# Fitting a minibinder to aromatic rings among charges

Exposed aromatic rings offer a binder something to bury, but covering them gets complicated when their neighbours are charged and prefer to stay in water. That was the problem on Group-specific protein from Bacillales, where a phenylalanine and a tyrosine lay among acidic side chains and an arginine.

The target sequence, possibly a single domain: MQNEEMDNIKIQIQKVMDLVYEKKNQREHKFLDTLLDKLKELSETVNTNSNIDELRKDSKLKGALRAYFDTNLVESYDEPLVIELDKLEVMLQQKTN

The starting minibinder, 73 residues long: PPNHPPFDPAVKDRILKLLQKKGYTEETAKGVVANAALIPAPKKPPSDEEVERIVRLLERLYRYAGGELRKVQ

Predicted complex (target, then binder):
């Protein structure tokens, strides 16, 4: 159960990374370099850490979607990178009862 | 910062109506709609489902900026 959720996070990280690489092939922008670095760091943390609650507390991706919308890179509200980055941030939010 | 053309007023009205239907205060609804300036506007009139997705995105952008989603009590 917790391992399954971590596996889903790993899959989602890779999905977002692939979309960042696709966008980098078309445009150079420091935001993309920064986001990719954060995604790589997060991926390493997920691979070496079994505690999802600790992962969520220390997530360096908080606000990444908002920062993306501050760039001139966004093509549409429903482009793949917006959708998949939003999903990833939701997965990384702390759950509350 | 991006400089997007403004949303069609008719689409903004549909967004505001959904926010009111959700029970948000006028202050919250206006704050949420203000985030539309960050988003490339739909090039075609959006379906009702597309408007609902836009509203959810605007809610998240408002919260990321520190906004509180307040409802009429």
């Amino acid at each position: 159960m917790q391992n399954e959720e971590m596996d889903n996070i790993k899959i989602q990280i890779q999905k977002v990374m692939d979309l960042v690489y696709e966008k980098k092939n078309q445009r150079e922008h420091k935001f993309l370099d920064t986001l990719l670095d954060k995604l790589k760091e997060l991926s390493e943390t997920v691979n070496t850490n079994s505690n999802i609650d600790e992962l969520r507390k220390d997530s360096k991706l908080k606000g990444a979607l908002r920062a993306y919308f501050d760039t001139n890179l966004v093509e549409s509200y429903d482009e793949p990178l917006v959708i998949e980055l939003d999903k990833l941030e939701v997965m990384l939010q702390q759950k509350t009862n | 910062p991006p400089n997007h053309p403004p949303f069609d007023p008719a689409v903004k009205d549909r967004i505001l109506k959904l926010l009111q239907k959700k029970g948000y205060t006028e202050e919250t609804a206006k704050g949420v709609v203000a985030n539309a300036a960050l988003i490339p506007a739909p090039k075609k009139p959006p379906s009702d489902e597309e408007v609902e997705r836009i509203v959810r995105l605007l809610e998240r952008l408002y919260r990321y900026a520190g906004g509180e989603l307040r409802k009429v009590q």

At the start, the binder's helix 3 laid Ile54, Leu57 and Leu61 across the target's Tyr77, Phe69 and Arg66, while its Arg60 paired with target Asp86. The loop preceding that helix also touched both rings. All structures and outcomes here were predicted by computation, not observed in experiments.

Each trial mutated the best design so far, called the parent sequence, and was compared with it.

## Helix 3 and its surroundings

Trial 1 made Pro1Ser + Phe7Trp + Tyr64Glu, and predicted affinity rose. Neither Ser1 nor Trp7 held a steady contact. Glu64 rested against target Arg66 as the tyrosine had, despite the like charge of target Glu89 nearby. Binder Arg60 gained a salt bridge to Glu89, and binder Leu61 a backbone hydrogen bond to Arg66. No single mutation could be credited, and all three were carried forward.

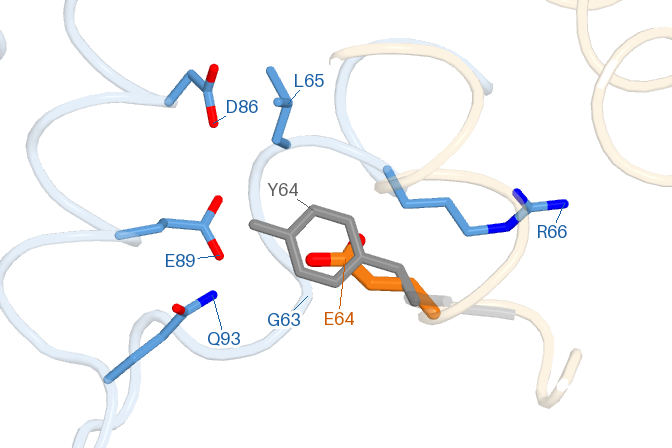
Tyr64Glu near target Arg66 and Glu89, with the old side chain gray, the new one orange and target residues blue. These views use one predicted model apiece and draw its polar contacts as dashes; the text goes by what most predictions agree on, which may be fewer bonds.

With Glu64Gln in trial 2, the modelled interaction got weaker. The amide replaced an apparent repulsion from target Glu89 with a hydrogen bond, but binder Leu57 lost contact with target Tyr77. That loss, or the removal of a negative charge beside target Arg66, may have outweighed the new bond. Glu64 stayed.

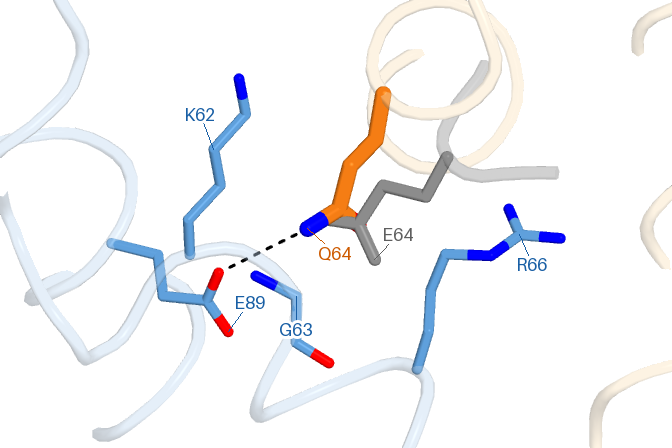
Glu64Gln beside target Arg66 and Glu89.

Trial 3 combined Leu38Phe + Ile54Tyr + Arg60Lys, and predicted affinity fell sharply. In the parent sequence, Leu38 on helix 2 grazed the target, Ile54 leaned on target Tyr77, and Arg60 bridged target Asp86 and Glu89. The variant could not be placed reliably, so crowding by the larger rings and poorer bridging by lysine remained guesses.

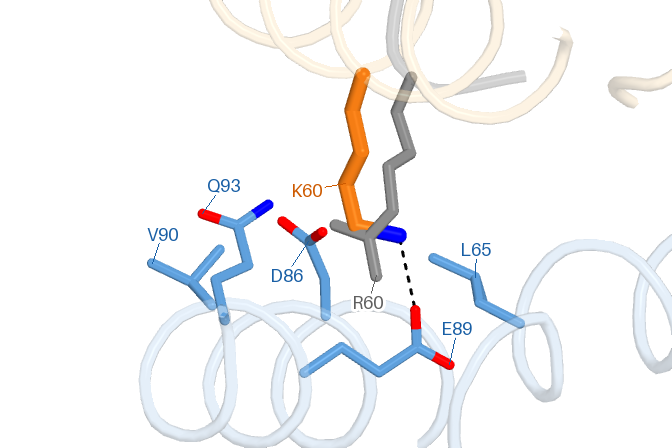
Arg60Lys with target Leu65, Asp86 and Glu89.

Ile54Ala + Leu57Ser + Glu64Ser, in trial 4, left the modelled interaction much weaker. No dependable binding geometry emerged. Binder Ile54 and Leu57 had together covered target Tyr77 and Phe69, so shrinking both plausibly removed too much nonpolar surface.

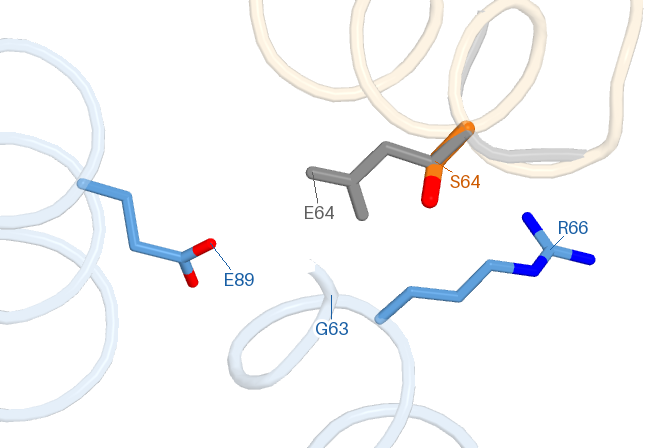
Glu64Ser laid onto the earlier pose, near target Arg66 and Glu89.

Trial 5 introduced Asp13Ser + Lys43Asp + Leu57Arg + Glu64Arg, with a large fall in predicted affinity. The first two positions had made no lasting contact. Arg57 would put charge where leucine had met the target's rings, and Arg64 would face the target's own Arg66. Either could have hurt, but the pose was too uncertain to tell.

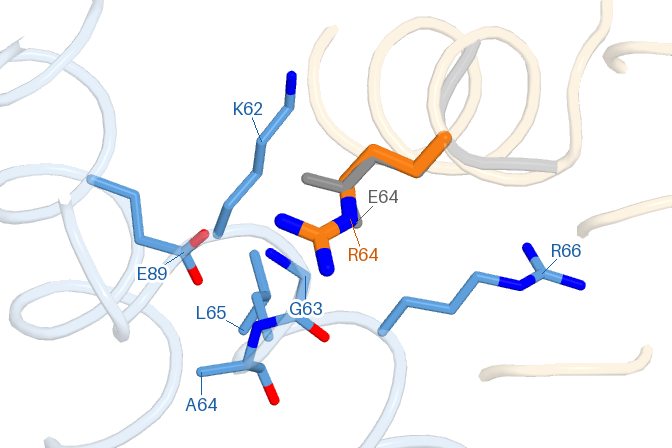
Glu64Arg overlaid on the earlier pose, with target Lys62, Arg66 and Glu89.

## The loop and helices around Phe69 and Tyr77

In trial 6, Ala41Pro made the modelled interaction stronger and was kept. Neither residue at this loop position steadily touched the target, so contacts did not explain the gain. Proline restricts the backbone, and placing it between binder Pro40 and Pro42 may have stiffened the loop in a useful shape.

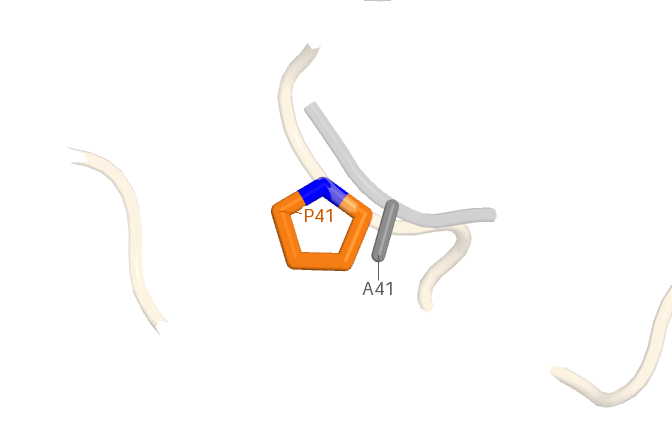
Ala41Pro, with no target residue close enough to draw.

Trial 7 tried Lys12Leu + Pro42Val + Arg60Lys + Leu61Glu, and predicted affinity fell steeply. The binder shifted, with Val42 meeting target Tyr77 and Leu12 staying out of contact. Glu61 formed a salt bridge to target Arg66 but gave up leucine's packing on Arg66 and Phe69. Lys60 kept neither of arginine's salt bridges to target Asp86 and Glu89. Those losses probably outweighed the gains.

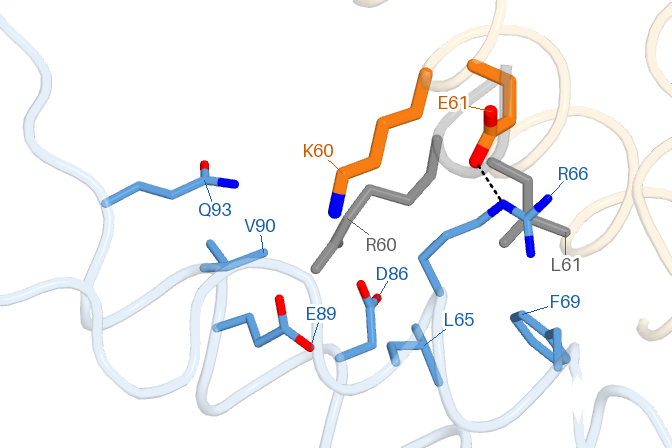
Arg60Lys + Leu61Glu among target Arg66, Phe69, Asp86 and Glu89.

Leu57Ile followed in trial 8, and predicted affinity rose. Isoleucine, which branches closer to the backbone, kept both target rings and also reached target Leu65. The pose shifted: binder Pro40 left target Val74 and Glu75 to lie against Phe69 and make a backbone hydrogen bond to Tyr77, which binder Pro42 now touched too. The new shape apparently seated helix and loop better around the rings. Ile57 joined the parent sequence.

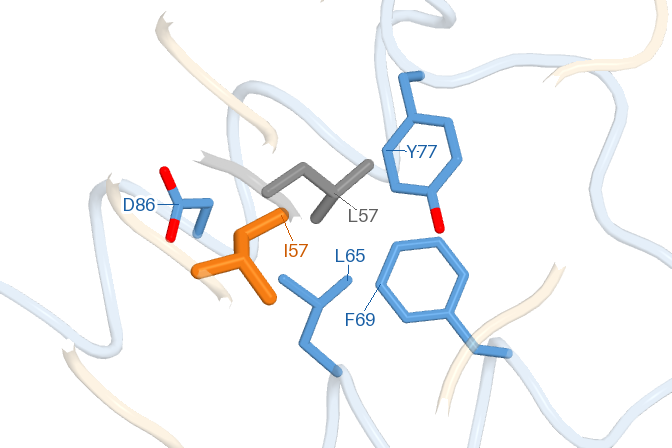
Leu57Ile with target Leu65, Phe69, Tyr77 and Asp86.

Trial 9, Ala36Thr, left predicted affinity essentially unchanged. This helix 2 position had no steady partner before or after. Although binder Trp7 picked up a contact with target Tyr77, the mutation was not kept.

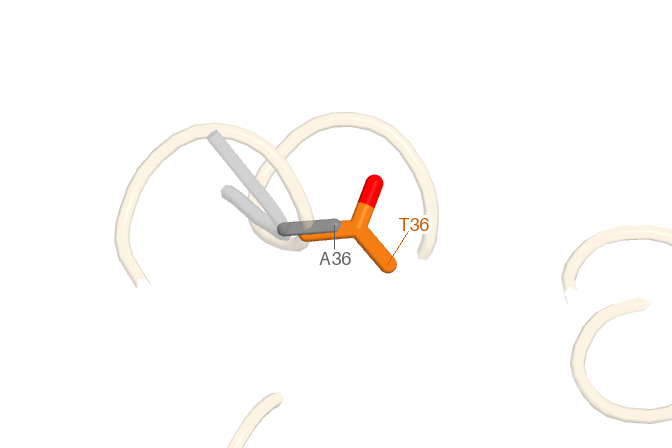
Ala36Thr, with no target residue within drawing range.

After Arg53Gln in trial 10, the modelled interaction was about as strong as before. On helix 3, arginine had touched target Ile83 and hydrogen-bonded to the backbone of Tyr77. Glutamine lay against both and bonded to target Asp86 instead, seemingly an even trade. The parent sequence retained Arg53.

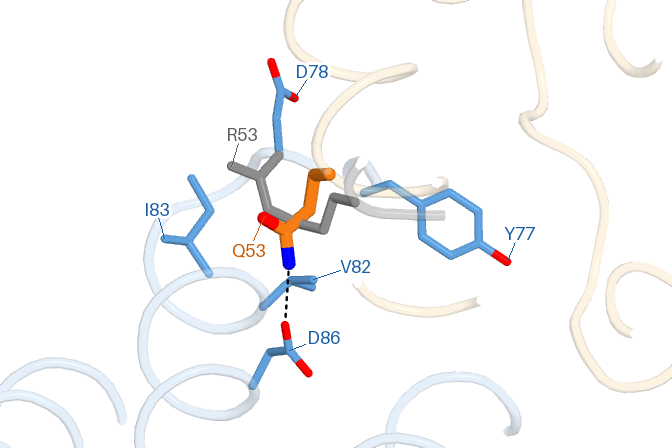
Arg53Gln near target Tyr77, Ile83 and Asp86.

Trial 11 made Ile39Val, and predicted affinity fell. Valine, one carbon smaller, still touched both target rings, but the binder moved. Its Pro40 returned to target Val74 and Glu75, losing Phe69 and the hydrogen bond to Tyr77. Isoleucine's extra bulk may have helped hold the loop in place.

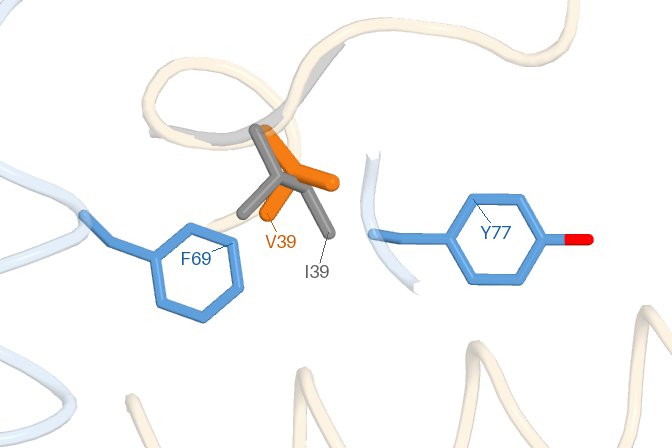
Ile39Val at target Phe69 and Tyr77, with the old binder laid onto the new pose.

With Pro42Ile + Lys43Asn + Ile54Gln + Leu61Ile in trial 12, the modelled interaction got far weaker. Previously, Pro42 and Ile54 had pressed on target Tyr77, Lys43 had bonded to the backbone of target Val74, and Leu61 had brushed target Arg66. Disturbed packing around the tyrosine was a plausible cause, but there was no trustworthy pose to check.

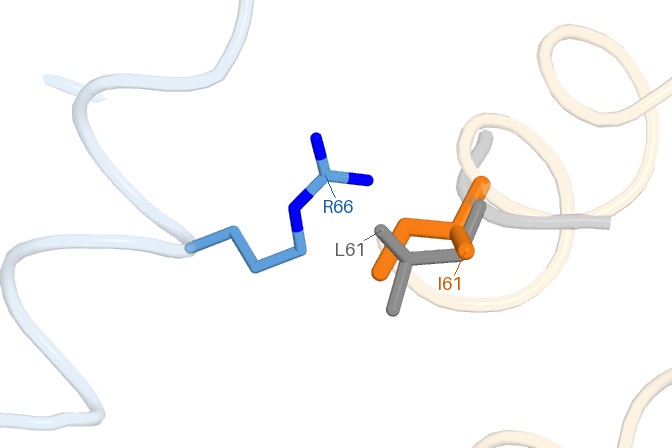
Leu61Ile superimposed on the earlier pose, beside target Arg66.

Trial 13 combined Asn35Met + Ala37Pro + Arg53Gln, and predicted affinity held roughly level. The two helix 2 positions made no steady contacts, while Gln53 again bonded to target Asp86. Binder Arg60 gained a salt bridge to target Glu89, but binder Ile39 lost target Phe69. Such changes may have cancelled out, and the set was not adopted.

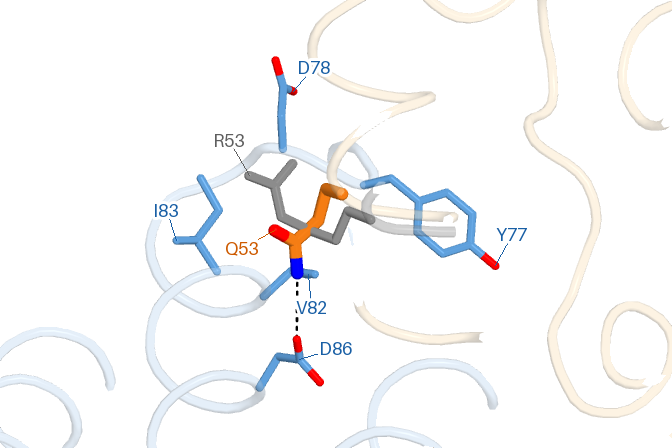
Arg53Gln with target Tyr77, Asp78, Ile83 and Asp86.

## The rim of the interface

His4Tyr, in trial 14, weakened the modelled interaction. In the binder's N-terminal loop, tyrosine preserved histidine's hydrogen bond to target Asp70 and added one to the backbone of Phe69. Meanwhile, binder Pro42 came away from target Tyr77. That contact had also vanished in trial 10 without a net cost, so the contacts gave no clear explanation.

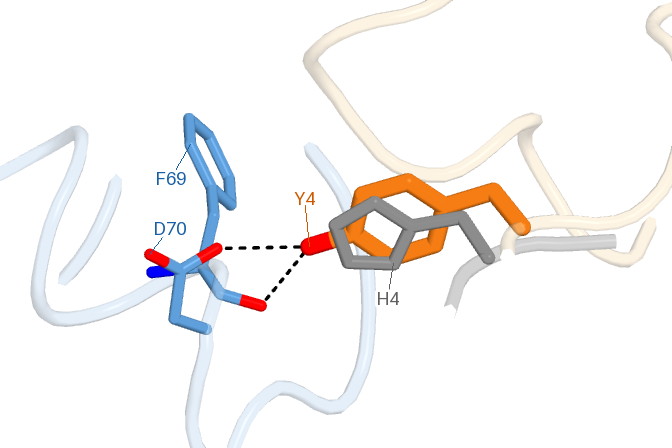
His4Tyr beside target Phe69 and Asp70.

Trial 15 made Arg56Glu, and predicted affinity fell a long way. Neither side chain at this helix 3 position had a steady target contact, although binder Arg53 lost its hydrogen bond to target Tyr77 and Pro42 lost its packing there. Charges act at a distance, so repulsion from target Asp86 and the surrounding acids was a likely contributor.

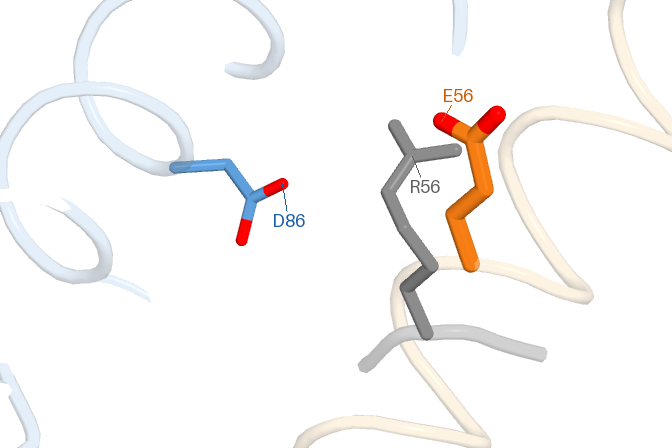
Arg56Glu near target Asp86.

In trial 16, Glu49Lys + Arg53Gln + Arg56Leu + Glu68Lys made the modelled interaction stronger. Lys49 reached target Asp78, where glutamate had made no steady contact, and Gln53 lay against target Tyr77 and Ile83. Leu56 and Lys68 made new, glancing contacts with target Asp86 and Asn97, respectively. Exchanging two acids for lysines may have suited this acidic surface, though neither exchange was tested alone. Losing Arg56 was tolerable here, suggesting that the added acid had been the trouble in trial 15. All four mutations were kept.

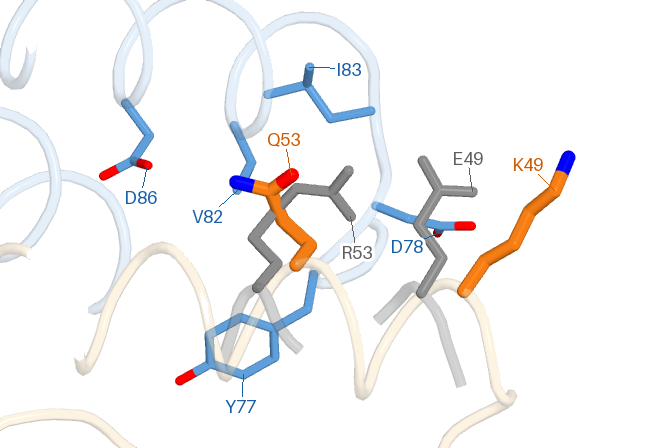
Arg53Gln + Glu49Lys with target Tyr77, Asp78 and Ile83.

Trial 17, Lys68Thr, made little difference to predicted affinity. Threonine gave up the faint contact with target Asn97, implying that this loop position contributed little. Lys68 remained.

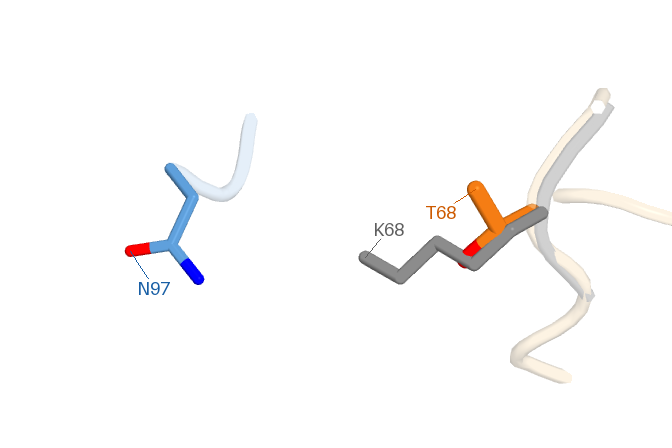
Lys68Thr near target Asn97.

## What this target wants from a binder

The best design came from trial 16: SPNHPPWDPAVKDRILKLLQKKGYTEETAKGVVANAALIPPPKKPPSDKEVEQIVLILERLYREAGGKLRKVQ

It carried Pro1Ser + Phe7Trp + Ala41Pro + Glu49Lys + Arg53Gln + Arg56Leu + Leu57Ile + Tyr64Glu + Glu68Lys. Its predicted affinity was far above that of the start, and its interface was modelled with confidence.

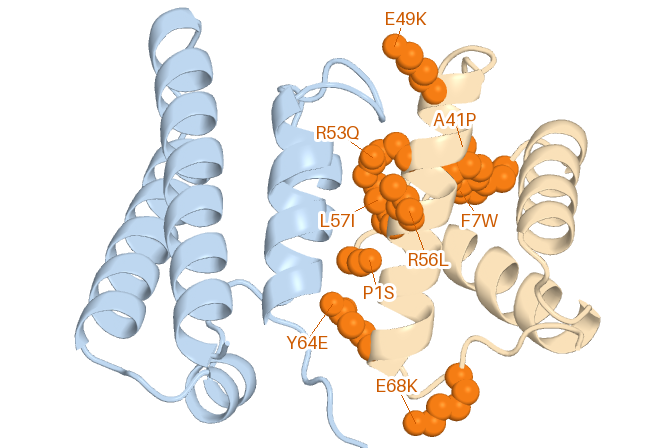
The final complex, with the target pale blue, the binder pale orange and side chains that differ from the start shown as orange spheres.

The predictions favored a close nonpolar fit around target Tyr77 and Phe69, supplied by binder Ile39, Pro40, Pro42, Ile54 and Ile57, with Trp7 alongside. Exact shape mattered: isoleucine did better than leucine at 57 and valine at 39. Proline was preferred to alanine at 41, perhaps for its rigidity.

Around that core, the favored design paired binder Arg60 with target Asp86 and Glu89, set Leu38 and Leu61 against target Arg66, and placed Lys49 by target Asp78. Binder position 53 accepted arginine or glutamine, while 64 preferred glutamate to glutamine and 4 preferred histidine to tyrosine, so an extra hydrogen bond was no guarantee of a gain.

The clearest thing to avoid was glutamate at binder position 56. The predictions also disfavored lysine at 60 and small or polar replacements at 54, 57 and 61, although those were only tried alongside other mutations.